Client: Which surface of the target does this nanobody cover? The target is a cysteine hydrolase from Lentisphaerota, possibly just one domain of it.

Target sequence: MKTALIVIDYINDIVHKDGKIPSCAEYVETNGIIKNLNCALENAREKGYLVIHVRVTFDKKYTAAGNVSPVFTKAREKNALEEGRWGTMFHEDVKVLQEEIIVSKHRISAFYNTDLEVYLRANRIERILIAGVSTNMAVELTVREAHDRDYFVEIIEDACASYNKEMHAFSIKVLSNIAKITDSGKI

Starting nanobody: QVQLVESGGGSVQAGGSLRLSCAASGSTSNINSEGWYRQAPGKQRELVAAIVMGVFPFYADFVKGRFTISRDNAKNTVYLQMNSLKPEDTAVYYCKADKPLWGFGGPPDTYWGQGTQVTVSS

Folding the sequences together gives this model.
């Protein structure tokens, strides 16, 4: 099957201790999550998989954030996720290659109103490997949307993180009904 | 606002059992995770067990099947059944409840009990 690896929201505001909304930073650091992600990236590149990095961003005026979402209201209040700033740059330890695709999103799902599906369909992708943060938000919603679009979906569990282990494990348990659970060493 | 009251701690010989209880009161309707942490002298507080959404149990690796977490929804009470206790289980055990913070899975509002001492002697 033609396969893509999708890496969601490994940006400084979320995964770096100095980020503005660093909800996953402690989990990522203490559990070696970026090391596992880089292992998955290396394995995916060796197999010729399409690699896509996704990040959530807003313009300086937060025009796309709206006013109905508690999460995006919080992001605006913290001046988080501003495009063009350090907070929306990928974490320095994530090995992003220059030729790899970057998709910007403005909602929780990587699919919602983004170019993601254009790249997937244009390259005839049938199977999606997903890594990212947080397991219970962006990863979960993206997995559910991929499932409903008839992709074969696999979650690289050891390259996902939440704000603690039990919320991560609960999300993985729920998602195992609609996606295969794998790890970075098996890519 | 959530108030947590622990009970059931005490002293027991190695191999024995204790059952901890944590009764929650106040604004409990949107708690998404409850659990038990422990802290031995000179050590950091560490997760023992949690129950997510009142139904999904999660255990630290050192538990190795010796402890069971459960919840009585009618009483808003979480239990930790601790069997085959070892001297290294000696610690203050804290009940924790998490209420979700909106957004990117940020740290929840976390409520702690005052702790109950568990002492396991050989």
């Amino acid at each position: 099957m033609k396969t893509a690896l999708i890496v969601i929201d490994y940006i400084n505001d979320i995964v770096h201790k100095d980020g503005k909304i660093p909800s996953c930073a402690e989990y990522v650091e203490t559990n070696g999550i970026i090391k596992n992600l880089n292992c998955a990236l290396e394995n995916a590149r060796e197999k010729g998989y399409l690699v896509i990095h996704v990040r959530v961003t807003f313009d300086k005026k937060y025009t796309a954030a709206g006013n109905v979402s508690p999460v995006f209201t919080k992001a605006r209040e913290k001046n988080a996720l501003e495009e063009g700033r350090w907070g929306t740059m990928f974490h320095e330890d994530v090995k992003v290659l220059q030729e790899e695709i970057i998709v910007s999103k403005h909602r929780i799902s990587a699919f919602y109103n983004t170019d993601l599906e254009v790249y997937l369909r244009a390259n005839r992708i049938e199977r999606i490997l997903i890594a990212g943060v947080s397991t219970n938000m962006a990863v979960e919603l993206t997995v559910r949307e991929a499932h409903d679009r008839d992709y074969f979906v696999e979650i690289i569990e050891d390259a996902c993180a939440s704000y603690n282990k039990e919320m991560h494990a609960f999300s993985i348990k729920v998602l195992s009904n609609i996606a295969k659970i794998t790890d970075s060493g098996k890519i | 606002q959530v108030q947590l009251v622990e009970s059931g701690g005490g002293s027991v010989q190695a191999g024995g059992s204790l059952r901890l209880s944590c009764a929650a009161s106040g604004s409990t309707s949107n708690i998404n995770s409850e659990g038990w942490y422990r802290q031995a002298p000179g050590k950091q507080r560490e997760l023992v067990a949690a129950i997510v959404m009142g139904v999904f149990p999660f255990y630290a690796d050192f538990v190795k099947g010796r402890f069971t977490i459960s919840r009585d929804n009618a009483k808003n009470t979480v239990y930790l059944q601790m069997n085959s206790l070892k001297p290294e289980d000696t610690a203050v055990y804290y009940c924790k409840a998490d209420k979700p913070l909106w957004g990117f899975g940020g740290p929840p509002d976390t409520y702690w009990g005052q702790g109950t001492q568990v002492t396991v002697s050989s």

Consultant: It covers a mostly helical surface. The binder's CDR2 loop lies along the target helix bearing Lys165, Glu166, Met167, Ala169, Phe170 and Lys173, while CDR3 reaches target Tyr163 and a patch around Ile21, Pro70 and Val71. Numbering is sequential along each chain and follows no antibody scheme. All structures and binding effects here are computed predictions, not measurements.

Client: What do the binder mutations p.Phe58Ser and p.Pro107Val do in the first trial?

Consultant: Predicted binding is greatly reduced. In the starting binder, Phe58 in CDR2 rests against target Lys165, Glu166 and Ala169, while Pro107 in CDR3 only grazes target Ser23. The variant cannot be placed reliably. Losing the ring is a plausible cause, but the two effects are not separated.

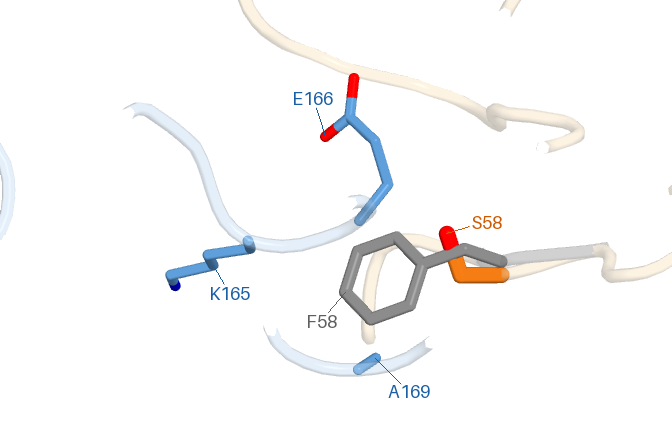
The p.Phe58Ser variant on the earlier pose, with the old side chain gray, the new one orange, and target Lys165, Glu166 and Ala169 blue. These views use one predicted model apiece and draw its polar contacts as dashes; a bond that most other predictions lack is treated as absent in the text.

Client: And p.Phe58Tyr with p.Gly106Trp?

Consultant: This pair is predicted to bind more tightly and becomes the running best. Tyr58 keeps the old ring's contacts. In CDR3, Gly106 merely brushes target Ser23 and Tyr163, whereas Trp106 lies against target Ile21 and Lys74. The indole probably buries more nonpolar surface, though either mutation could contribute.

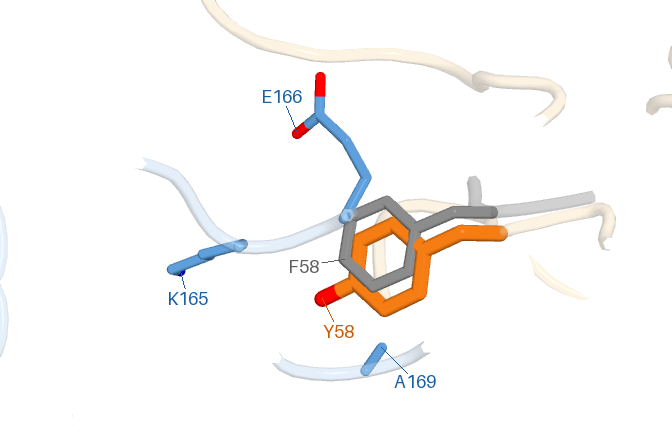
The p.Phe58Tyr mutation beside target Lys165, Glu166 and Ala169.

Client: What about p.Val52Met in CDR2?

Consultant: Predicted binding is reduced, so valine stays. Val52 touches target Glu166, Met167 and Phe170; methionine keeps only Phe170. Binder Met53, Phe56 and Tyr58 also lose contacts, although framework Tyr37 gains a hydrogen bond to target Glu166. The longer side chain seems to shift CDR2 on the helix.

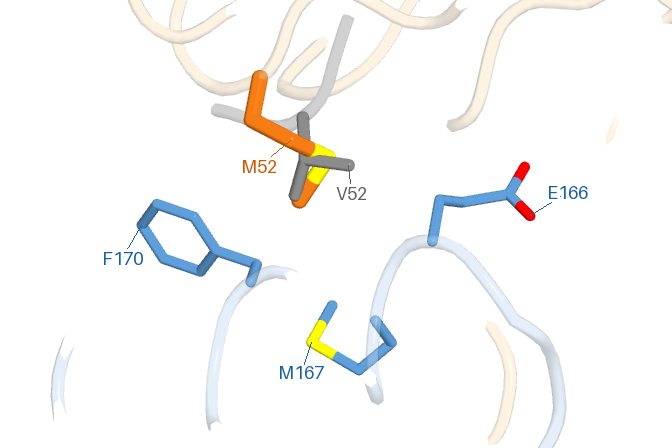
The p.Val52Met mutation with target Glu166, Met167 and Phe170.

Client: How does the trial of p.Met53Phe, p.Leu101Val and p.Pro107Lys go?

Consultant: Predicted binding is improved, and all three carry forward. Met53 touches target Phe170, and Phe53 adds target Met167, which binder Val52 gives up. An aromatic ring plausibly suits this hydrophobic pair, though its effect is not isolated. In CDR3, Val101 and Lys107 have no lasting contacts, where their predecessors graze target Lys74 and touch target Ser23, respectively.

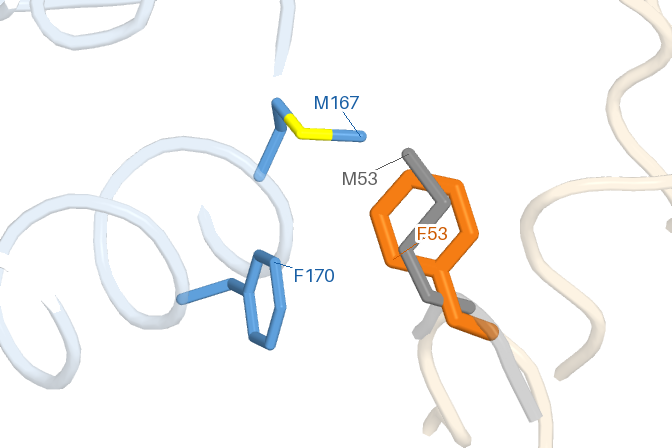
The p.Met53Phe mutation beside target Met167 and Phe170.

Client: What follows from p.Phe53Lys, p.Asp98Ile and p.Gly103Asp?

Consultant: A large drop in predicted binding, with no dependable placement. Lysine puts a charge where Phe53 meets hydrophobic side chains, isoleucine cannot reproduce Asp98's hydrogen bond to target Asn164, and Asp103 adds a charge near target Pro70. Any of these could be responsible.

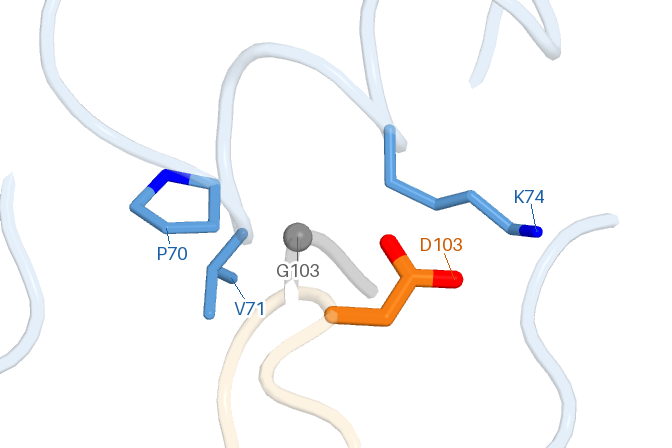
The p.Gly103Asp variant on the earlier pose, with target Pro70, Val71 and Lys74.

Client: And p.Phe53Trp with p.Tyr58Val?

Consultant: That variant is predicted to bind more weakly. Trp53 keeps target Phe170 but loses Met167, and Val58 keeps target Glu166 and Ala169 but loses Lys165. Binder Tyr37 gains contact with Glu166, apparently too little to offset the thinner coverage of the helix.

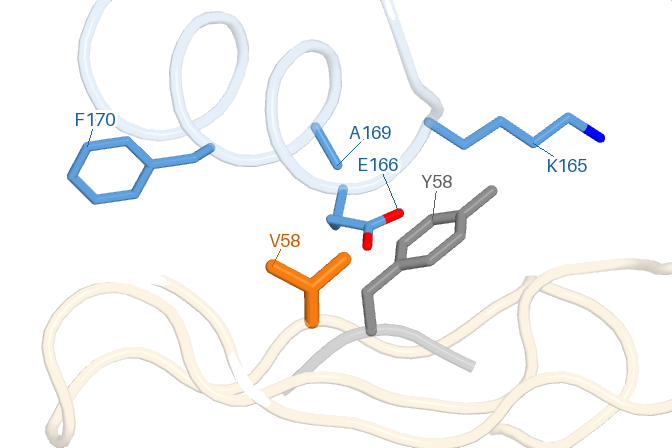
The p.Tyr58Val mutation with target Lys165, Glu166, Ala169 and Phe170.

Client: What if CDR2 takes p.Ala50Thr, p.Val52Ile and p.Phe56Trp?

Consultant: Predicted binding is sharply reduced. In the running best, Ala50 meets target Glu166, Val52 meets target Glu166 and Phe170, and Phe56 covers target Ala169, Phe170 and Lys173. Every replacement is larger, suggesting crowding, but there is no trustworthy bound structure to confirm it.

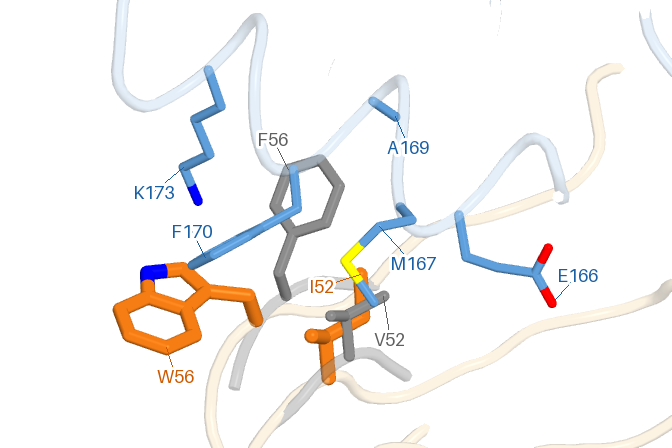
The p.Phe56Trp and p.Val52Ile mutations with target Glu166, Met167, Ala169, Phe170 and Lys173.

Client: How about p.Phe53Leu, p.Asp98Asn and p.Pro108Leu?

Consultant: This design is predicted to bind far more weakly, and its position is uncertain. It gives up the ring against target Met167 and Phe170, the carboxylate bonded to target Asn164, and the rigid proline against target Tyr163. Their individual costs cannot be told apart.

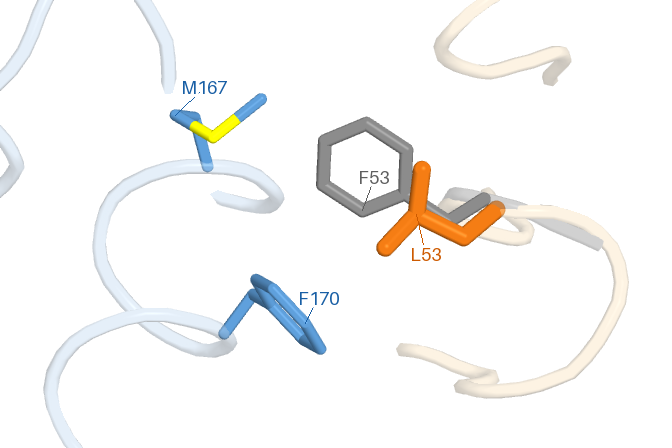
The p.Phe53Leu variant on the earlier pose, with target Met167 and Phe170.

Client: And p.Val52Ile, p.Tyr58Phe and p.Phe104Tyr?

Consultant: Predicted binding is greatly reduced. Ile52 loses target Glu166, Phe58 retains only target Ala169, and Tyr104 touches target Lys74 as Phe104 does. Binder Phe53 also loses target Met167 and Phe170. Despite new contacts from binder Tyr37 and Lys107, these conservative changes together appear to unseat CDR2.

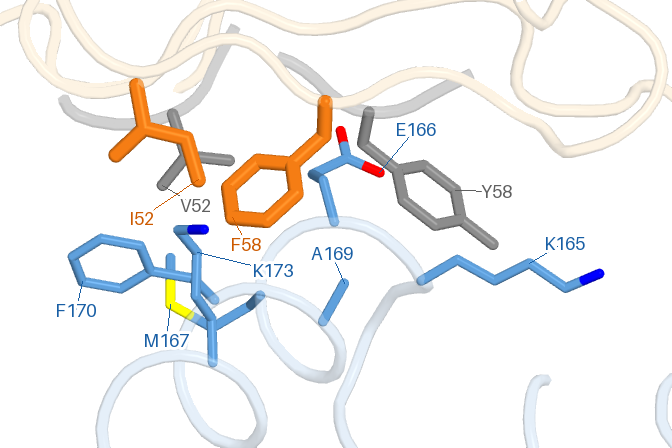
The p.Tyr58Phe and p.Val52Ile mutations with target Lys165, Glu166, Met167, Ala169, Phe170 and Lys173.

Client: What does p.Lys96Arg do in CDR3?

Consultant: It reduces predicted binding. Lys96 forms a salt bridge with target Glu166, whereas arginine only skims target Asn164. Both are positive, so the ion pair probably depends on lysine's shape as well as its charge.

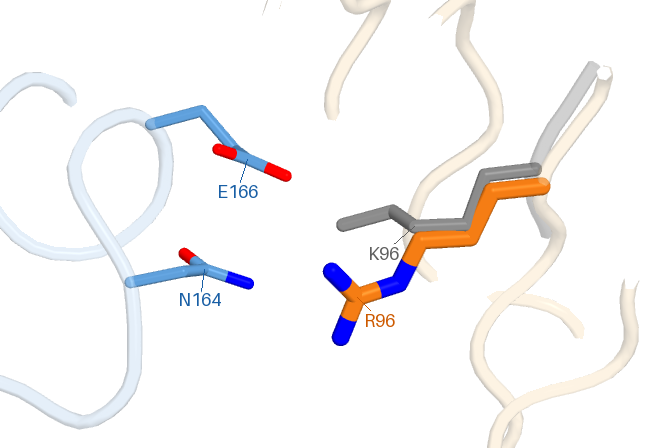
The p.Lys96Arg mutation beside target Asn164 and Glu166.

Client: What about p.Thr28Ile in CDR1 with p.Trp102Glu in CDR3?

Consultant: Predicted binding is improved, making this the running best. Neither position holds a steady target contact just before or after the change, so direct contacts do not explain it. Elsewhere, binder Phe104 gains target Pro70 and Val71, and binder Trp106 gains target Lys78, suggesting that CDR3 settles differently.

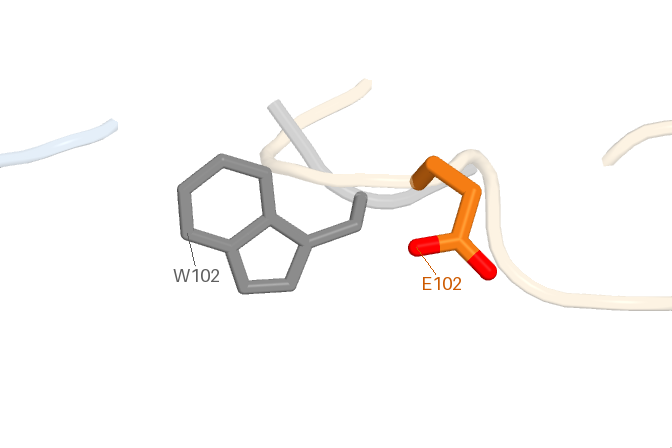
The p.Trp102Glu mutation, with the old binder laid onto the new pose and no target residue near enough to draw.

Client: And p.Lys107Ala?

Consultant: The alanine variant is predicted to bind more tightly and is carried forward. In the design it replaces, Lys107 has come to touch target Tyr163, and alanine keeps that contact. Shedding a flexible, charged side chain may help, but the contacts alone give no reason.

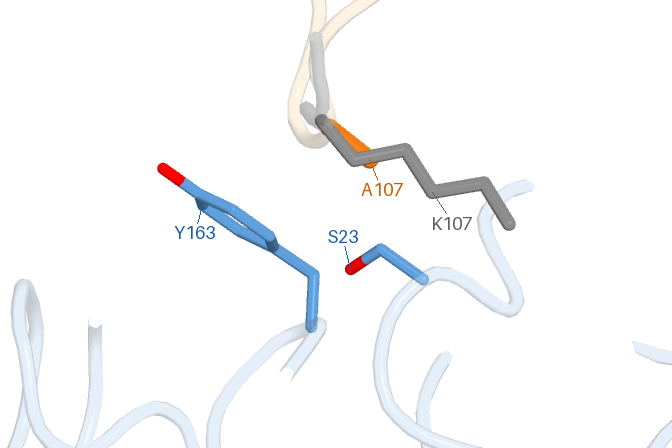
The p.Lys107Ala mutation with target Ser23 and Tyr163.

Client: How do p.Val52Ile and p.Phe56Trp fare as a pair?

Consultant: Predicted binding is reduced. Both positions keep their target partners, but binder Ala50 loses target Glu166. Extra bulk may hold that part of CDR2 away from the helix.

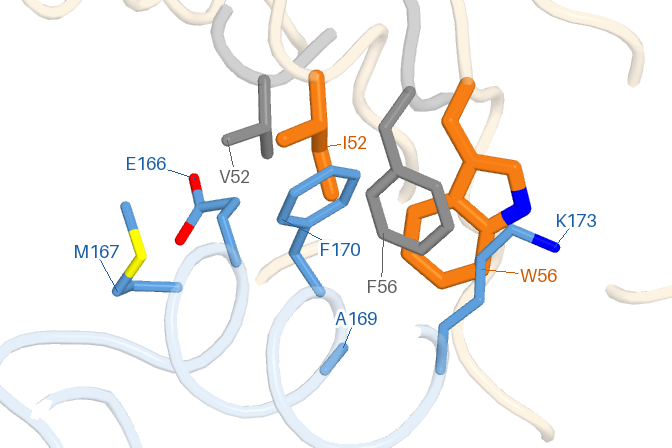
The p.Val52Ile and p.Phe56Trp mutations beside target Glu166, Met167, Ala169, Phe170 and Lys173.

Client: What happens with p.Asp98Ser?

Consultant: Predicted binding falls steeply. Asp98 hydrogen-bonds to target Asn164, though it sits near the like charge of target Glu166. Serine removes that repulsion but scarcely reaches either residue. Binder Ser33 gains a hydrogen bond to Glu166, while binder Leu47, Phe104 and Trp106 lose contacts. Aspartate's bond, and perhaps its positioning of CDR3, seems to outweigh the repulsion.

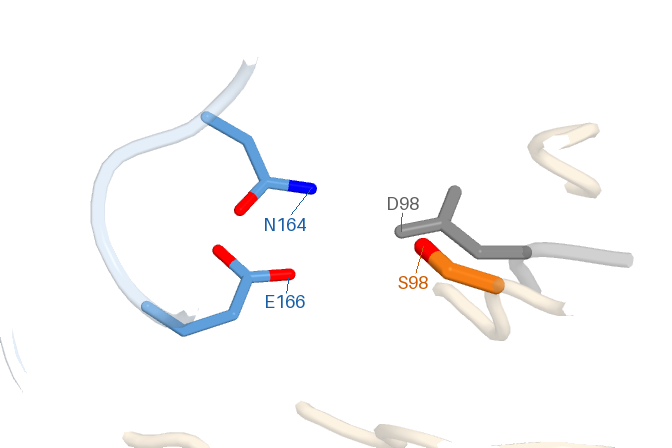
The p.Asp98Ser mutation with target Asn164 and Glu166.

Client: And p.Ser33Ile with p.Phe56Tyr?

Consultant: The pair is predicted to bind much more weakly, with no reliable bound arrangement. Ser33 in CDR1 lightly touches target Glu166, so isoleucine may crowd a charged group. Tyrosine adds a polar hydroxyl to the ring covering target Ala169, Phe170 and Lys173. Either could be costly.

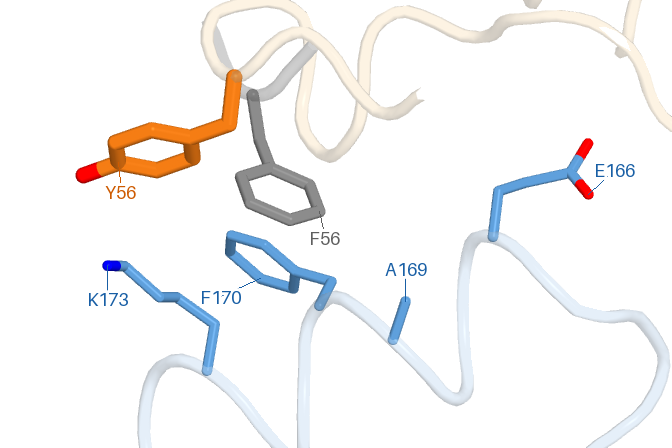
The p.Phe56Tyr variant on the earlier pose, with target Glu166, Ala169, Phe170 and Lys173.

Client: What does p.Phe53His do alone?

Consultant: It greatly reduces predicted binding. Histidine keeps target Phe170 but loses Met167, and binder Phe104 leaves target Pro70, Val71 and Lys74 for target Met137. The smaller, more polar ring seems a poor match for this hydrophobic spot, with effects reaching CDR3.

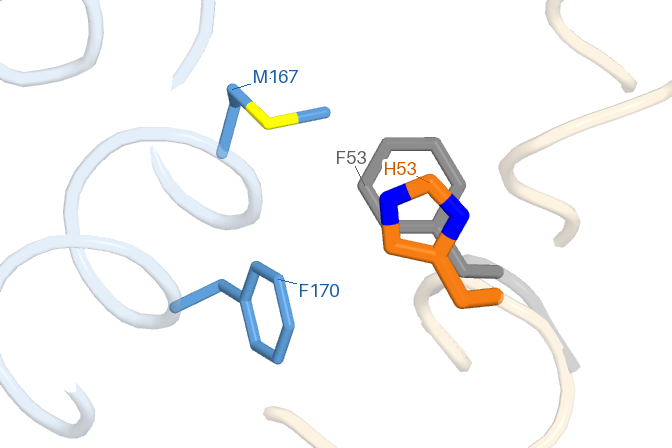
The p.Phe53His mutation beside target Met167 and Phe170.

Client: How about p.Phe56Val with p.Tyr58Phe?

Consultant: Predicted binding is much reduced, and the variant's placement is unresolved. Valine is probably too short to span target Ala169, Phe170 and Lys173 as Phe56 does. Position 58 also loses its hydroxyl beside target Glu166 and Ala169, so valine cannot take sole blame.

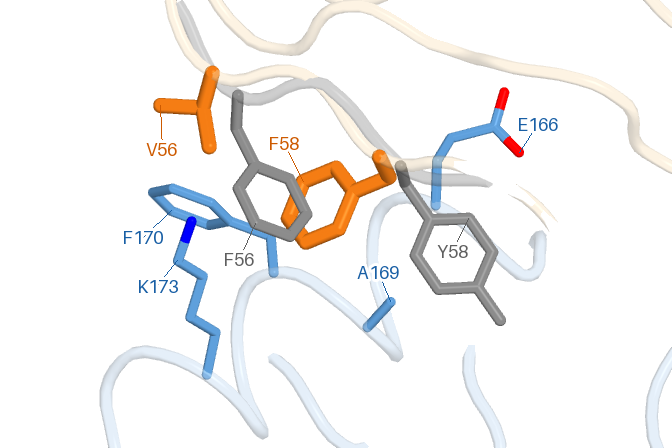
The p.Tyr58Phe and p.Phe56Val mutations with target Glu166, Ala169, Phe170 and Lys173.

Client: And p.Ser33Thr with p.Phe56Leu?

Consultant: This variant is predicted to bind far more weakly, and its new contacts cannot be assigned. Threonine adds a methyl group near target Glu166, while leucine stays hydrophobic but lacks the flat face that Phe56 presents to the helix. Shape may matter at either site.

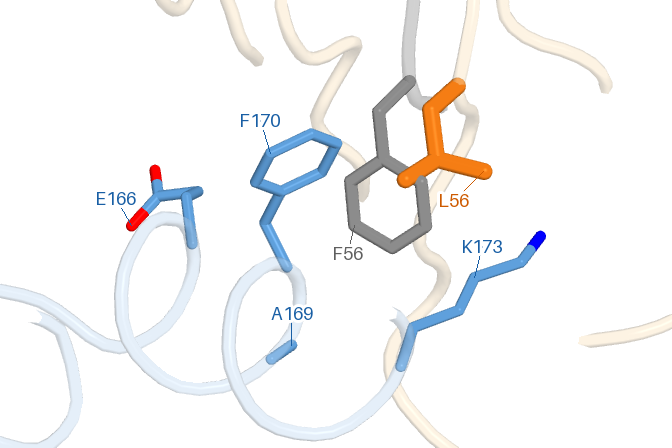
The p.Phe56Leu mutation with target Glu166, Ala169, Phe170 and Lys173.

Client: Which design comes out best overall?

Consultant: The one from the p.Lys107Ala trial, which has a confidently modelled interface and is predicted to bind far more tightly than the start. Relative to the starting nanobody, it carries p.Thr28Ile, p.Met53Phe, p.Phe58Tyr, p.Leu101Val, p.Trp102Glu, p.Gly106Trp and p.Pro107Ala.

Final sequence: QVQLVESGGGSVQAGGSLRLSCAASGSISNINSEGWYRQAPGKQRELVAAIVFGVFPYYADFVKGRFTISRDNAKNTVYLQMNSLKPEDTAVYYCKADKPVEGFGWAPDTYWGQGTQVTVSS

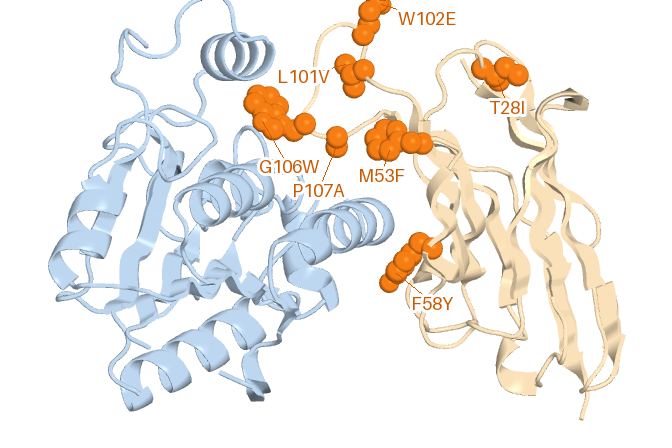
The final complex, with the target pale blue, the binder pale orange, and side chains that differ from the start as orange spheres.

Client: What does this target want from a binder?

Consultant: The predictions favor aromatic binder residues along the target helix: Phe53 against Met167 and Phe170, Phe56 across Ala169, Phe170 and Lys173, and Tyr58 against Glu166 and Ala169. Beside them, binder Ala50 and Val52 stay compact. The polar anchors are binder Lys96 and Tyr37 with target Glu166, and binder Asp98 with target Asn164.

In CDR3, they favor large rings, Phe104 and Trp106, over the target patch around Val71 and Lys74, with small Ala107 and Pro108 against target Tyr163. They disfavor methionine at binder position 52, histidine at 53, arginine at 96 and serine at 98. Replacing binder Phe56 or enlarging binder Ser33 also looks unfavorable, though that evidence comes only from combined mutations.